Interviewer: How does a binder grip a surface where exposed leucines, valines and prolines lie among charged side chains? That is the problem at this site on Mpal_0949, a UPF0179 protein from Methanosphaerula palustris.

The target: MAEIKSKVTLIGAMLARPGLEFIYEGELPACEQCKVRKACNNLKVGRKYRVLSIRATVHGCSVHLNGACAVEIVESPMVGLIKADLAIANSRILPDLSCTQSECKSYPLCHPDGVVSGERYMVSEVLGNAPDHCDKGRSLKLVELLPI

The starting minibinder: MKEEVLRLAREAKAAFDKGDKEKGEEIFKKVNALMPEFRQEVVDNFGEEESLKKAIRALAALLEVRAEYKEGRVTPEDYIAMVLLALQ

The two are predicted to dock like this:
């Protein structure tokens, strides 16, 4: 049976388009009084989302100029590096975000956008080898991660 | 092969914009058929990318659009739009 992954949410009408990617940052103070608050703020902080389709302009919004627009979204896949011995398709892992080598060329792959510290993710596909040697001597593989 | 994918995607978009659905879907099939090889090329070039963050976002978009098409959640026209957004 297929699991339902998509949601409907509200985003600024000026921003809404198919393929738009964003990281949800949480509610703004102005949203506390908004009558569509649950529909507008029904996402998890720090997670990465992508717009699949646009439904309609739904509502005026004190935060978004020109109102908010109802869109269908999914949580985006993330691409990152994990230890090679953990890179097993369909396994569940806890990503290790402890590396502090911010000058490393691969740093964005060791700290993928949308991966929240302390949360588990599914390795949905092993994509290939790491693009560069790890200065810390780790054997790493490139993977697609999905939220659980 | 990025330029070939972009050329075909732009052609498909032009056909869809004119209402020529049959032509647009014909070209879409060519884009979709190239996707596995193009995706691998993107992965293989990560070590050479001027902006790794941009390349990562492009790859994630390509993975997602193909998966969502297989699940029936995006149309050929939306697929093309998402590919163009990811690569331009």
């Amino acid at each position: 049976m297929a699991e339902i992954k998509s949601k409907v949410t509200l985003i600024g009408a000026m921003l809404a388009r198919p393929g738009l990617e964003f990281i949800y940052e949480g509610e703004l103070p102005a949203c506390e009084q908004c009558k569509v608050r649950k529909a507008c703020n029904n996402l998890k902080v720090g997670r990465k989302y992508r717009v699949l389709s646009i439904r309609a302009t739904v509502h005026g919004c004190s935060v978004h100029l020109n109102g908010a627009c109802a869109v269908e979204i999914v949580e985006s896949p993330m691409v990152g590096l994990i230890k090679a011995d953990l890179a097993i398709a369909n396994s569940r892992i806890l990503p290790d975000l402890s590396c502090t080598q911010s000058e490393c060329k691969s740093y964005p792959l060791c700290h993928p956008d949308g991966v929240v510290s302390g949360e588990r993710y599914m390795v949905s596909e092993v994509l290939g080898n790491a693009p560069d040697h790890c200065d810390k001597g780790r054997s790493l593989k490139l993977v697609e991660l999905l939220p659980i | 092969m990025k330029e070939e994918v972009l050329r075909l995607a732009r052609e498909a978009k032009a056909a869809f914009d004119k209402g020529d659905k049959e032509k647009g879907e014909e070209i879409f099939k060519k884009v979709n058929a190239l996707m596995p090889e193009f995706r691998q090329e993107v992965v293989d070039n990560f070590g050479e990318e001027e902006s790794l963050k941009k390349a990562i976002r492009a790859l994630a978009a390509l993975l997602e659009v193909r998966a969502e098409y297989k699940e029936g959640r995006v149309t050929p026209e939306d697929y093309i739009a998402m590919v163009l957004l990811a690569l331009q």

Designer: It lays three helices across the target's strands and neighbouring surface. None of these binders has been made or tested; structures and binding effects alike are predictions.

Interviewer: In the binder's second helix, F46 rests against target L109, P131 and L142. Is F46L beneficial, detrimental or neutral?

Designer: Beneficial, by prediction, and it becomes the running best. Leucine keeps P131 and L142 but releases L109, while binder V43 gains target L127. A smaller, nonaromatic side chain may let the helix settle better.

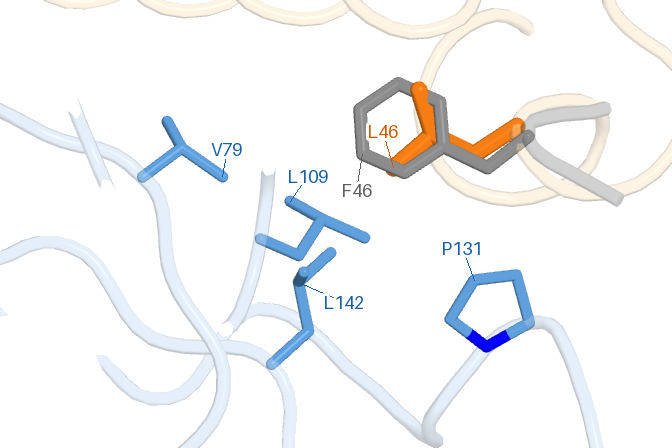
F46L beside target L109, P131 and L142, with the old side chain gray, the new one orange and target residues blue. Only one of the repeated predictions is pictured each time, with dashes for its possible hydrogen bonds; the description keeps to bonds found in a majority of the models.

Interviewer: L46 now touches target P131 and L142. Does L46M make a better or a worse binder?

Designer: Neither; predicted binding is comparable, so leucine stays. Methionine trades P131 for L109, suggesting that either aliphatic chain suits this patch.

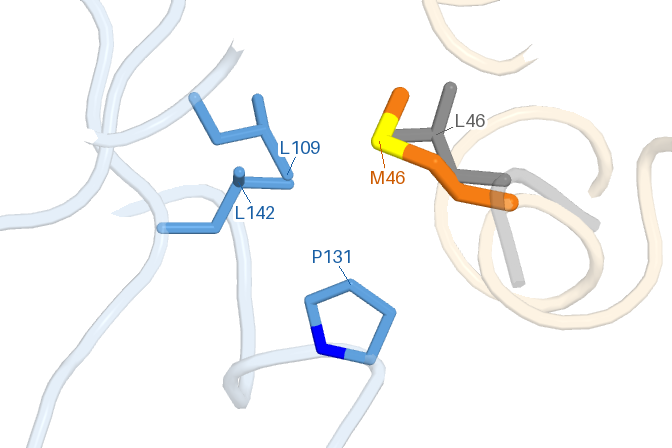
L46M with target L109, P131 and L142.

Interviewer: L85, in the fourth helix, meets target R17 and G19. Does L85F cost any binding?

Designer: No cost is predicted, though the running best is unchanged. Phenylalanine lies against target G19 and L20, apparently with room for its ring.

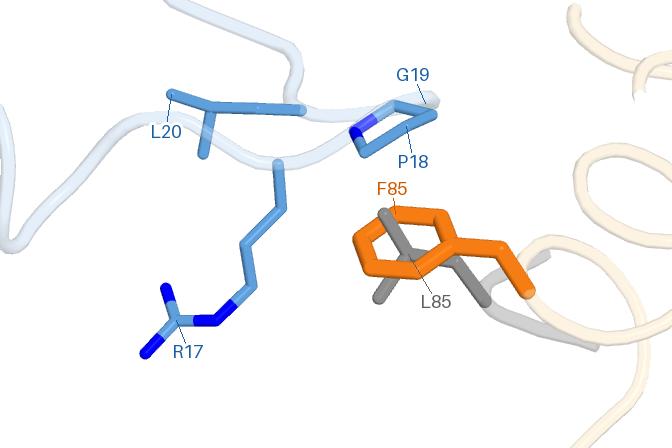
L85F with target R17, G19 and L20.

Interviewer: A61, in the third helix, only grazes target R50. Where does A61E land relative to the running best?

Designer: Below it in predicted binding. Glutamate forms a salt bridge with R50 but also approaches target E21. Repulsion between the acids, along with lost packing nearby, may outweigh the bridge.

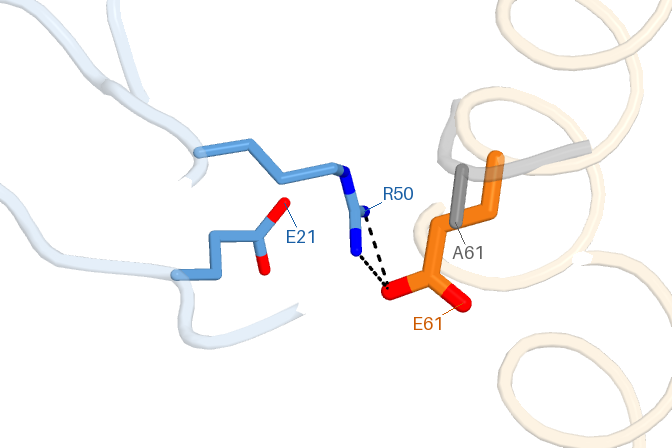
A61E with target E21 and R50.

Interviewer: On that helix, E64 has a salt bridge to target R50 and also touches target V74 and P77. True or false: E64Q changes binding very little.

Designer: False; modelled binding improves, and this candidate takes over. Glutamine retains the packing and hydrogen-bonds to R50 and the backbone of target E75. A neutral amide is probably cheaper to withdraw from water than a carboxylate.

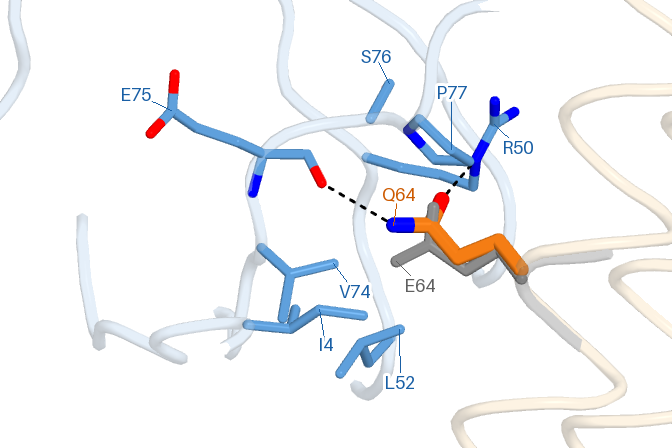
E64Q with target R50, V74, E75 and P77.

Interviewer: The binder's loop residue R73 brushes target I4, L52 and E72. Which label fits R73H?

Designer: Neutral, as computed, so arginine remains. Histidine finds no lasting contact, and there was probably little to lose.

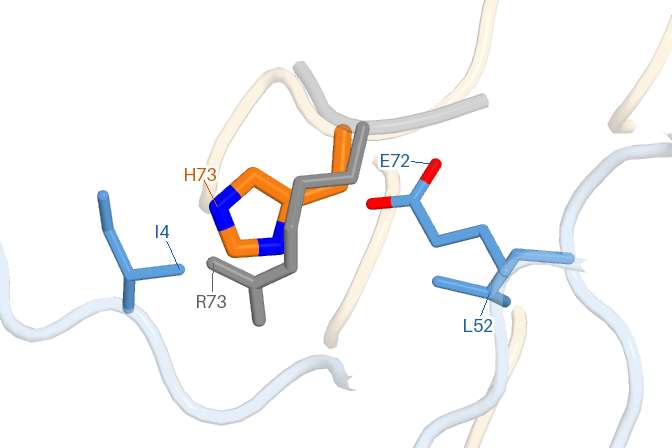
R73H with target I4, L52 and E72.

Interviewer: M82, in the fourth helix, sits against target P18 and G19. Is the M82I candidate better or worse?

Designer: It is expected to bind comparably and is not kept. Isoleucine holds both contacts and adds target L52, a gain perhaps offset by packing lost elsewhere.

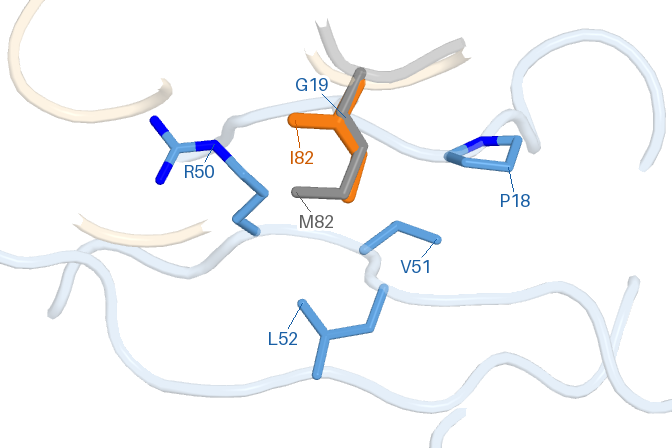
M82I with target P18, G19 and L52.

Interviewer: E68, in the third helix, leans on target L52. Do we lose anything with E68S?

Designer: Predicted binding holds, and glutamate stays. Serine hardly reaches that leucine, but binder R73 picks up target A2, E3 and K5, which may compensate.

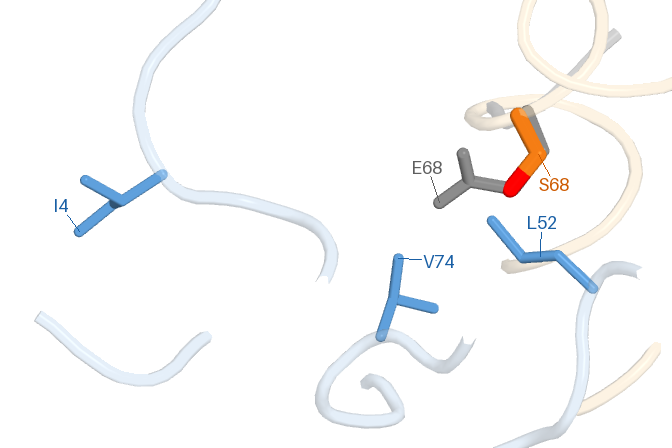
E68S with target I4, L52 and V74.

Interviewer: Back to M82 and its contacts with target P18 and G19. Where does M82L fall?

Designer: Below the running best, by prediction. Leucine only skims target G19 and R50. Since isoleucine is tolerated, shape seems to matter here beyond hydrophobicity.

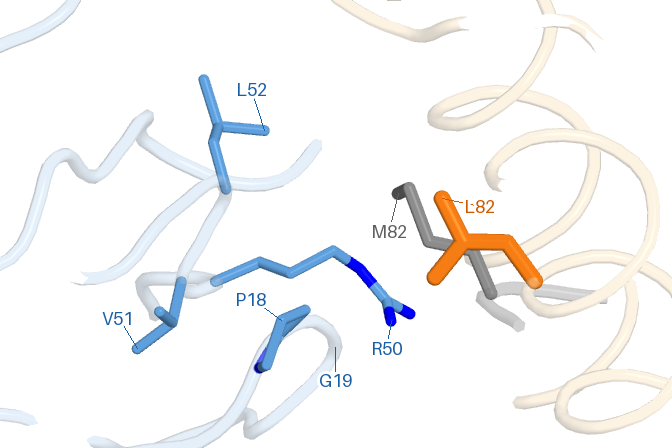
M82L with target P18, G19 and R50.

Interviewer: L85 still meets target R17 and G19. True or false: L85A makes little difference.

Designer: True in the predictions, and leucine is retained. Alanine touches only G19. With both small and large side chains accepted, this position appears undemanding.

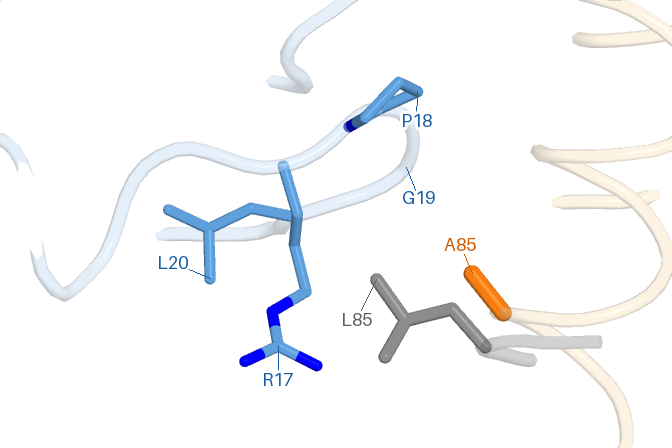
L85A with target R17, G19 and L20.

Interviewer: R66, in the third helix, forms a salt bridge with target E125. How would you label R66F?

Designer: Neutral for predicted binding, so it is not adopted. Phenylalanine has no stable partner, but binder R39 now pairs with E125, possibly standing in for the lost bridge.

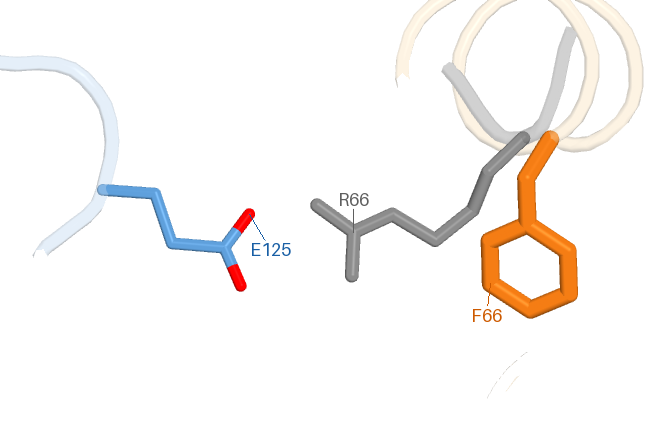
R66F with target E125.

Interviewer: On the same helix, I56 covers target P108 and L109. Is the binder better or worse with I56A?

Designer: Neither, as modelled, and isoleucine stays. Alanine touches target V79 instead, and binder L52 also loses P108 and L109. The contacts do not readily explain why so much lost packing is tolerated.

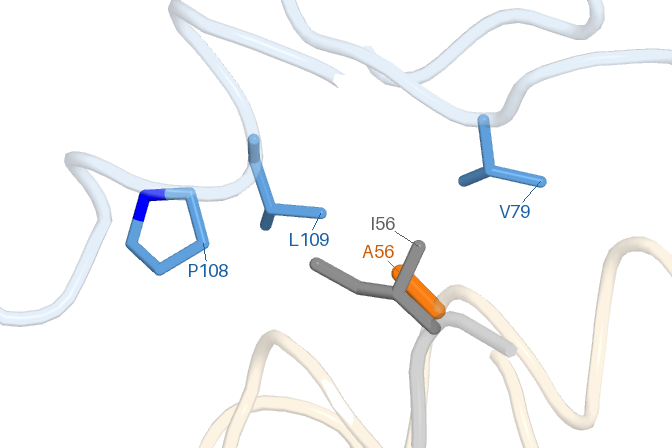
I56A with target V79, P108 and L109.

Interviewer: A turn along, A60 makes faint contact with target R50, P77 and V79. Does A60F cost us binding?

Designer: Yes, the predicted loss is large. No reliable bound arrangement emerges, so there are no new contacts to describe. The ring probably cannot fit where the helix runs close to the target.

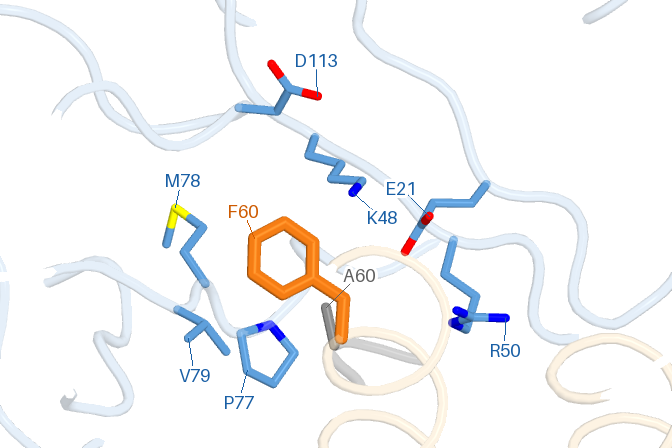
A60F with target R50, P77 and V79.

Interviewer: The binder's own L52, early in that helix, touches target S106, P108 and L109. Where does L52I land?

Designer: On par in the predictions, leaving the running best in place. Isoleucine keeps P108 and L109, which seems sufficient.

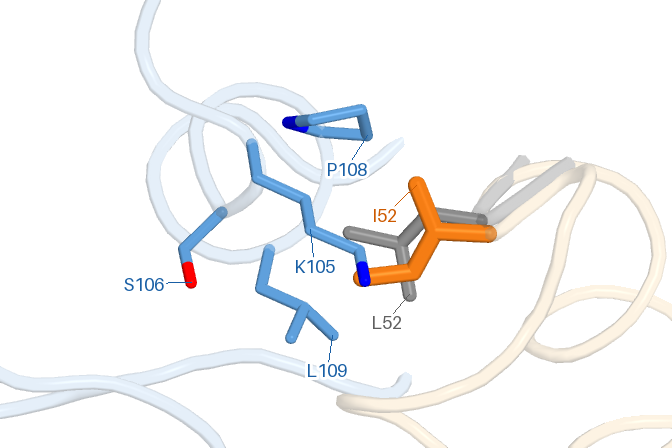
Binder L52I with target S106, P108 and L109.

Interviewer: Q64 hydrogen-bonds to target R50 and E75 and lies against target V74 and P77. True or false: Q64A leaves binding essentially unchanged.

Designer: False, narrowly; computed binding improves slightly, and this replacement is carried forward. Alanine gives up the hydrogen bonds but still touches R50 and P77, while binder L63 gains P77 and binder R57 reaches target E21. Polar groups here may not repay the cost of shedding water.

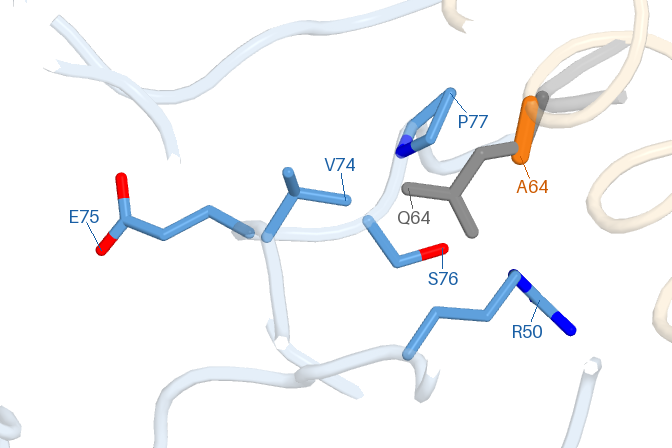
Q64A with target R50, V74, E75 and P77.

Interviewer: G47, in the second helix, makes a backbone hydrogen bond to target K105. Is G47W beneficial, detrimental or neutral?

Designer: Detrimental, by prediction. Tryptophan keeps that bond, spreads over target K105, S106, L109, P131 and D132, and hydrogen-bonds to D132. However, binder L46 loses P131, and binder L85 loses target R17 and L20. The bulk may shift the whole binder out of its seat.

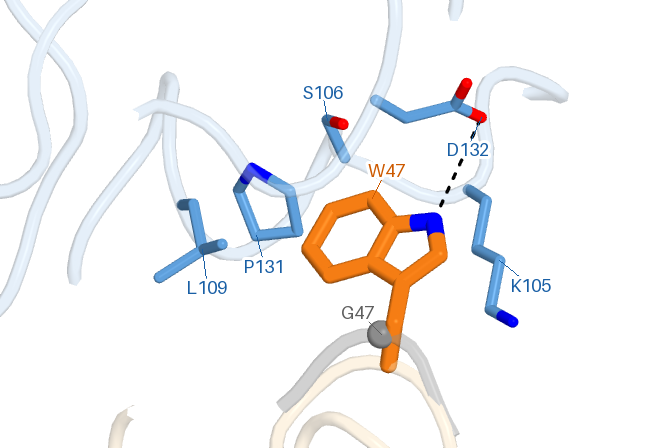
G47W with target K105, S106, L109, P131 and D132.

Interviewer: L59, in the third helix, rests on target V79. Does L59Q give a better or a worse binder?

Designer: A far worse one in the predictions. Glutamine still reaches V79, but binder L63 loses target P77 and L127. A valine side chain offers an amide no hydrogen bonds, so burying one there is probably expensive.

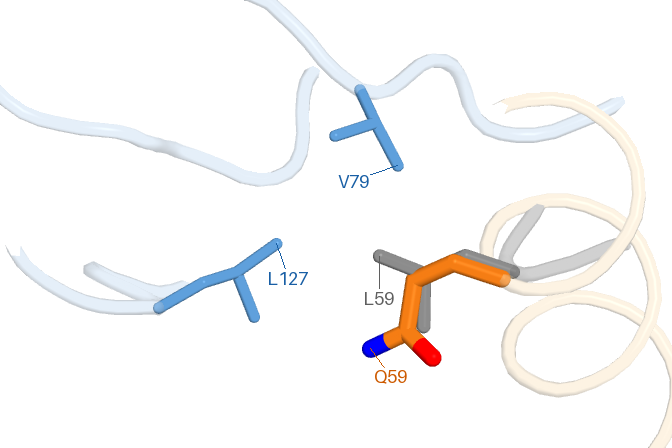
L59Q with target V79 and L127.

Interviewer: Which candidate is best overall?

Designer: The one carrying F46L and E64A, the latter reached by way of glutamine. It is predicted to bind far better than the start.

Its sequence: MKEEVLRLAREAKAAFDKGDKEKGEEIFKKVNALMPEFRQEVVDNLGEEESLKKAIRALAALLAVRAEYKEGRVTPEDYIAMVLLALQ

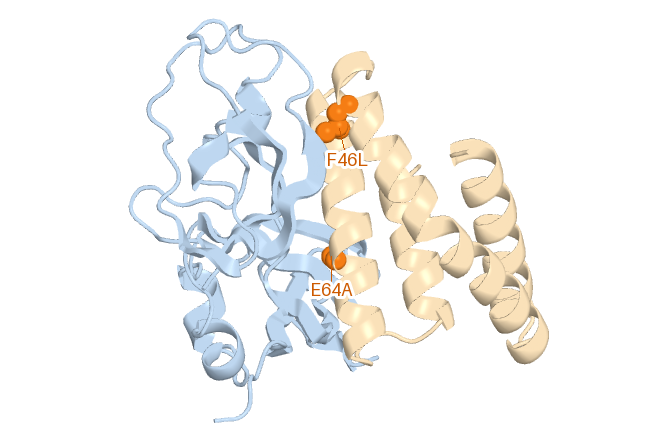
The final complex, with the target pale blue, the binder pale orange and side chains that differ from the start as orange spheres.

Interviewer: What does this target want from a binder?

Designer: The predictions favor a close, largely nonpolar fit along the third helix: leucine at binder 59 against target V79, alanine at 60, and an uncharged residue at 64, with alanine slightly ahead of glutamine. On one flank they favor leucine or methionine over phenylalanine at binder 46, against target L142. On the other they favor methionine or isoleucine over leucine at binder 82, against target P18 and G19.

Binder V43 and L63 also supply packing, though neither is varied here, and binder positions 52, 56, 66, 68, 73 and 85 tolerate the replacements tried. The predictions argue against large rings at binder 47 and 60, a polar side chain at 59, and an acid at 61 near target E21, even where the replacement brings new contacts.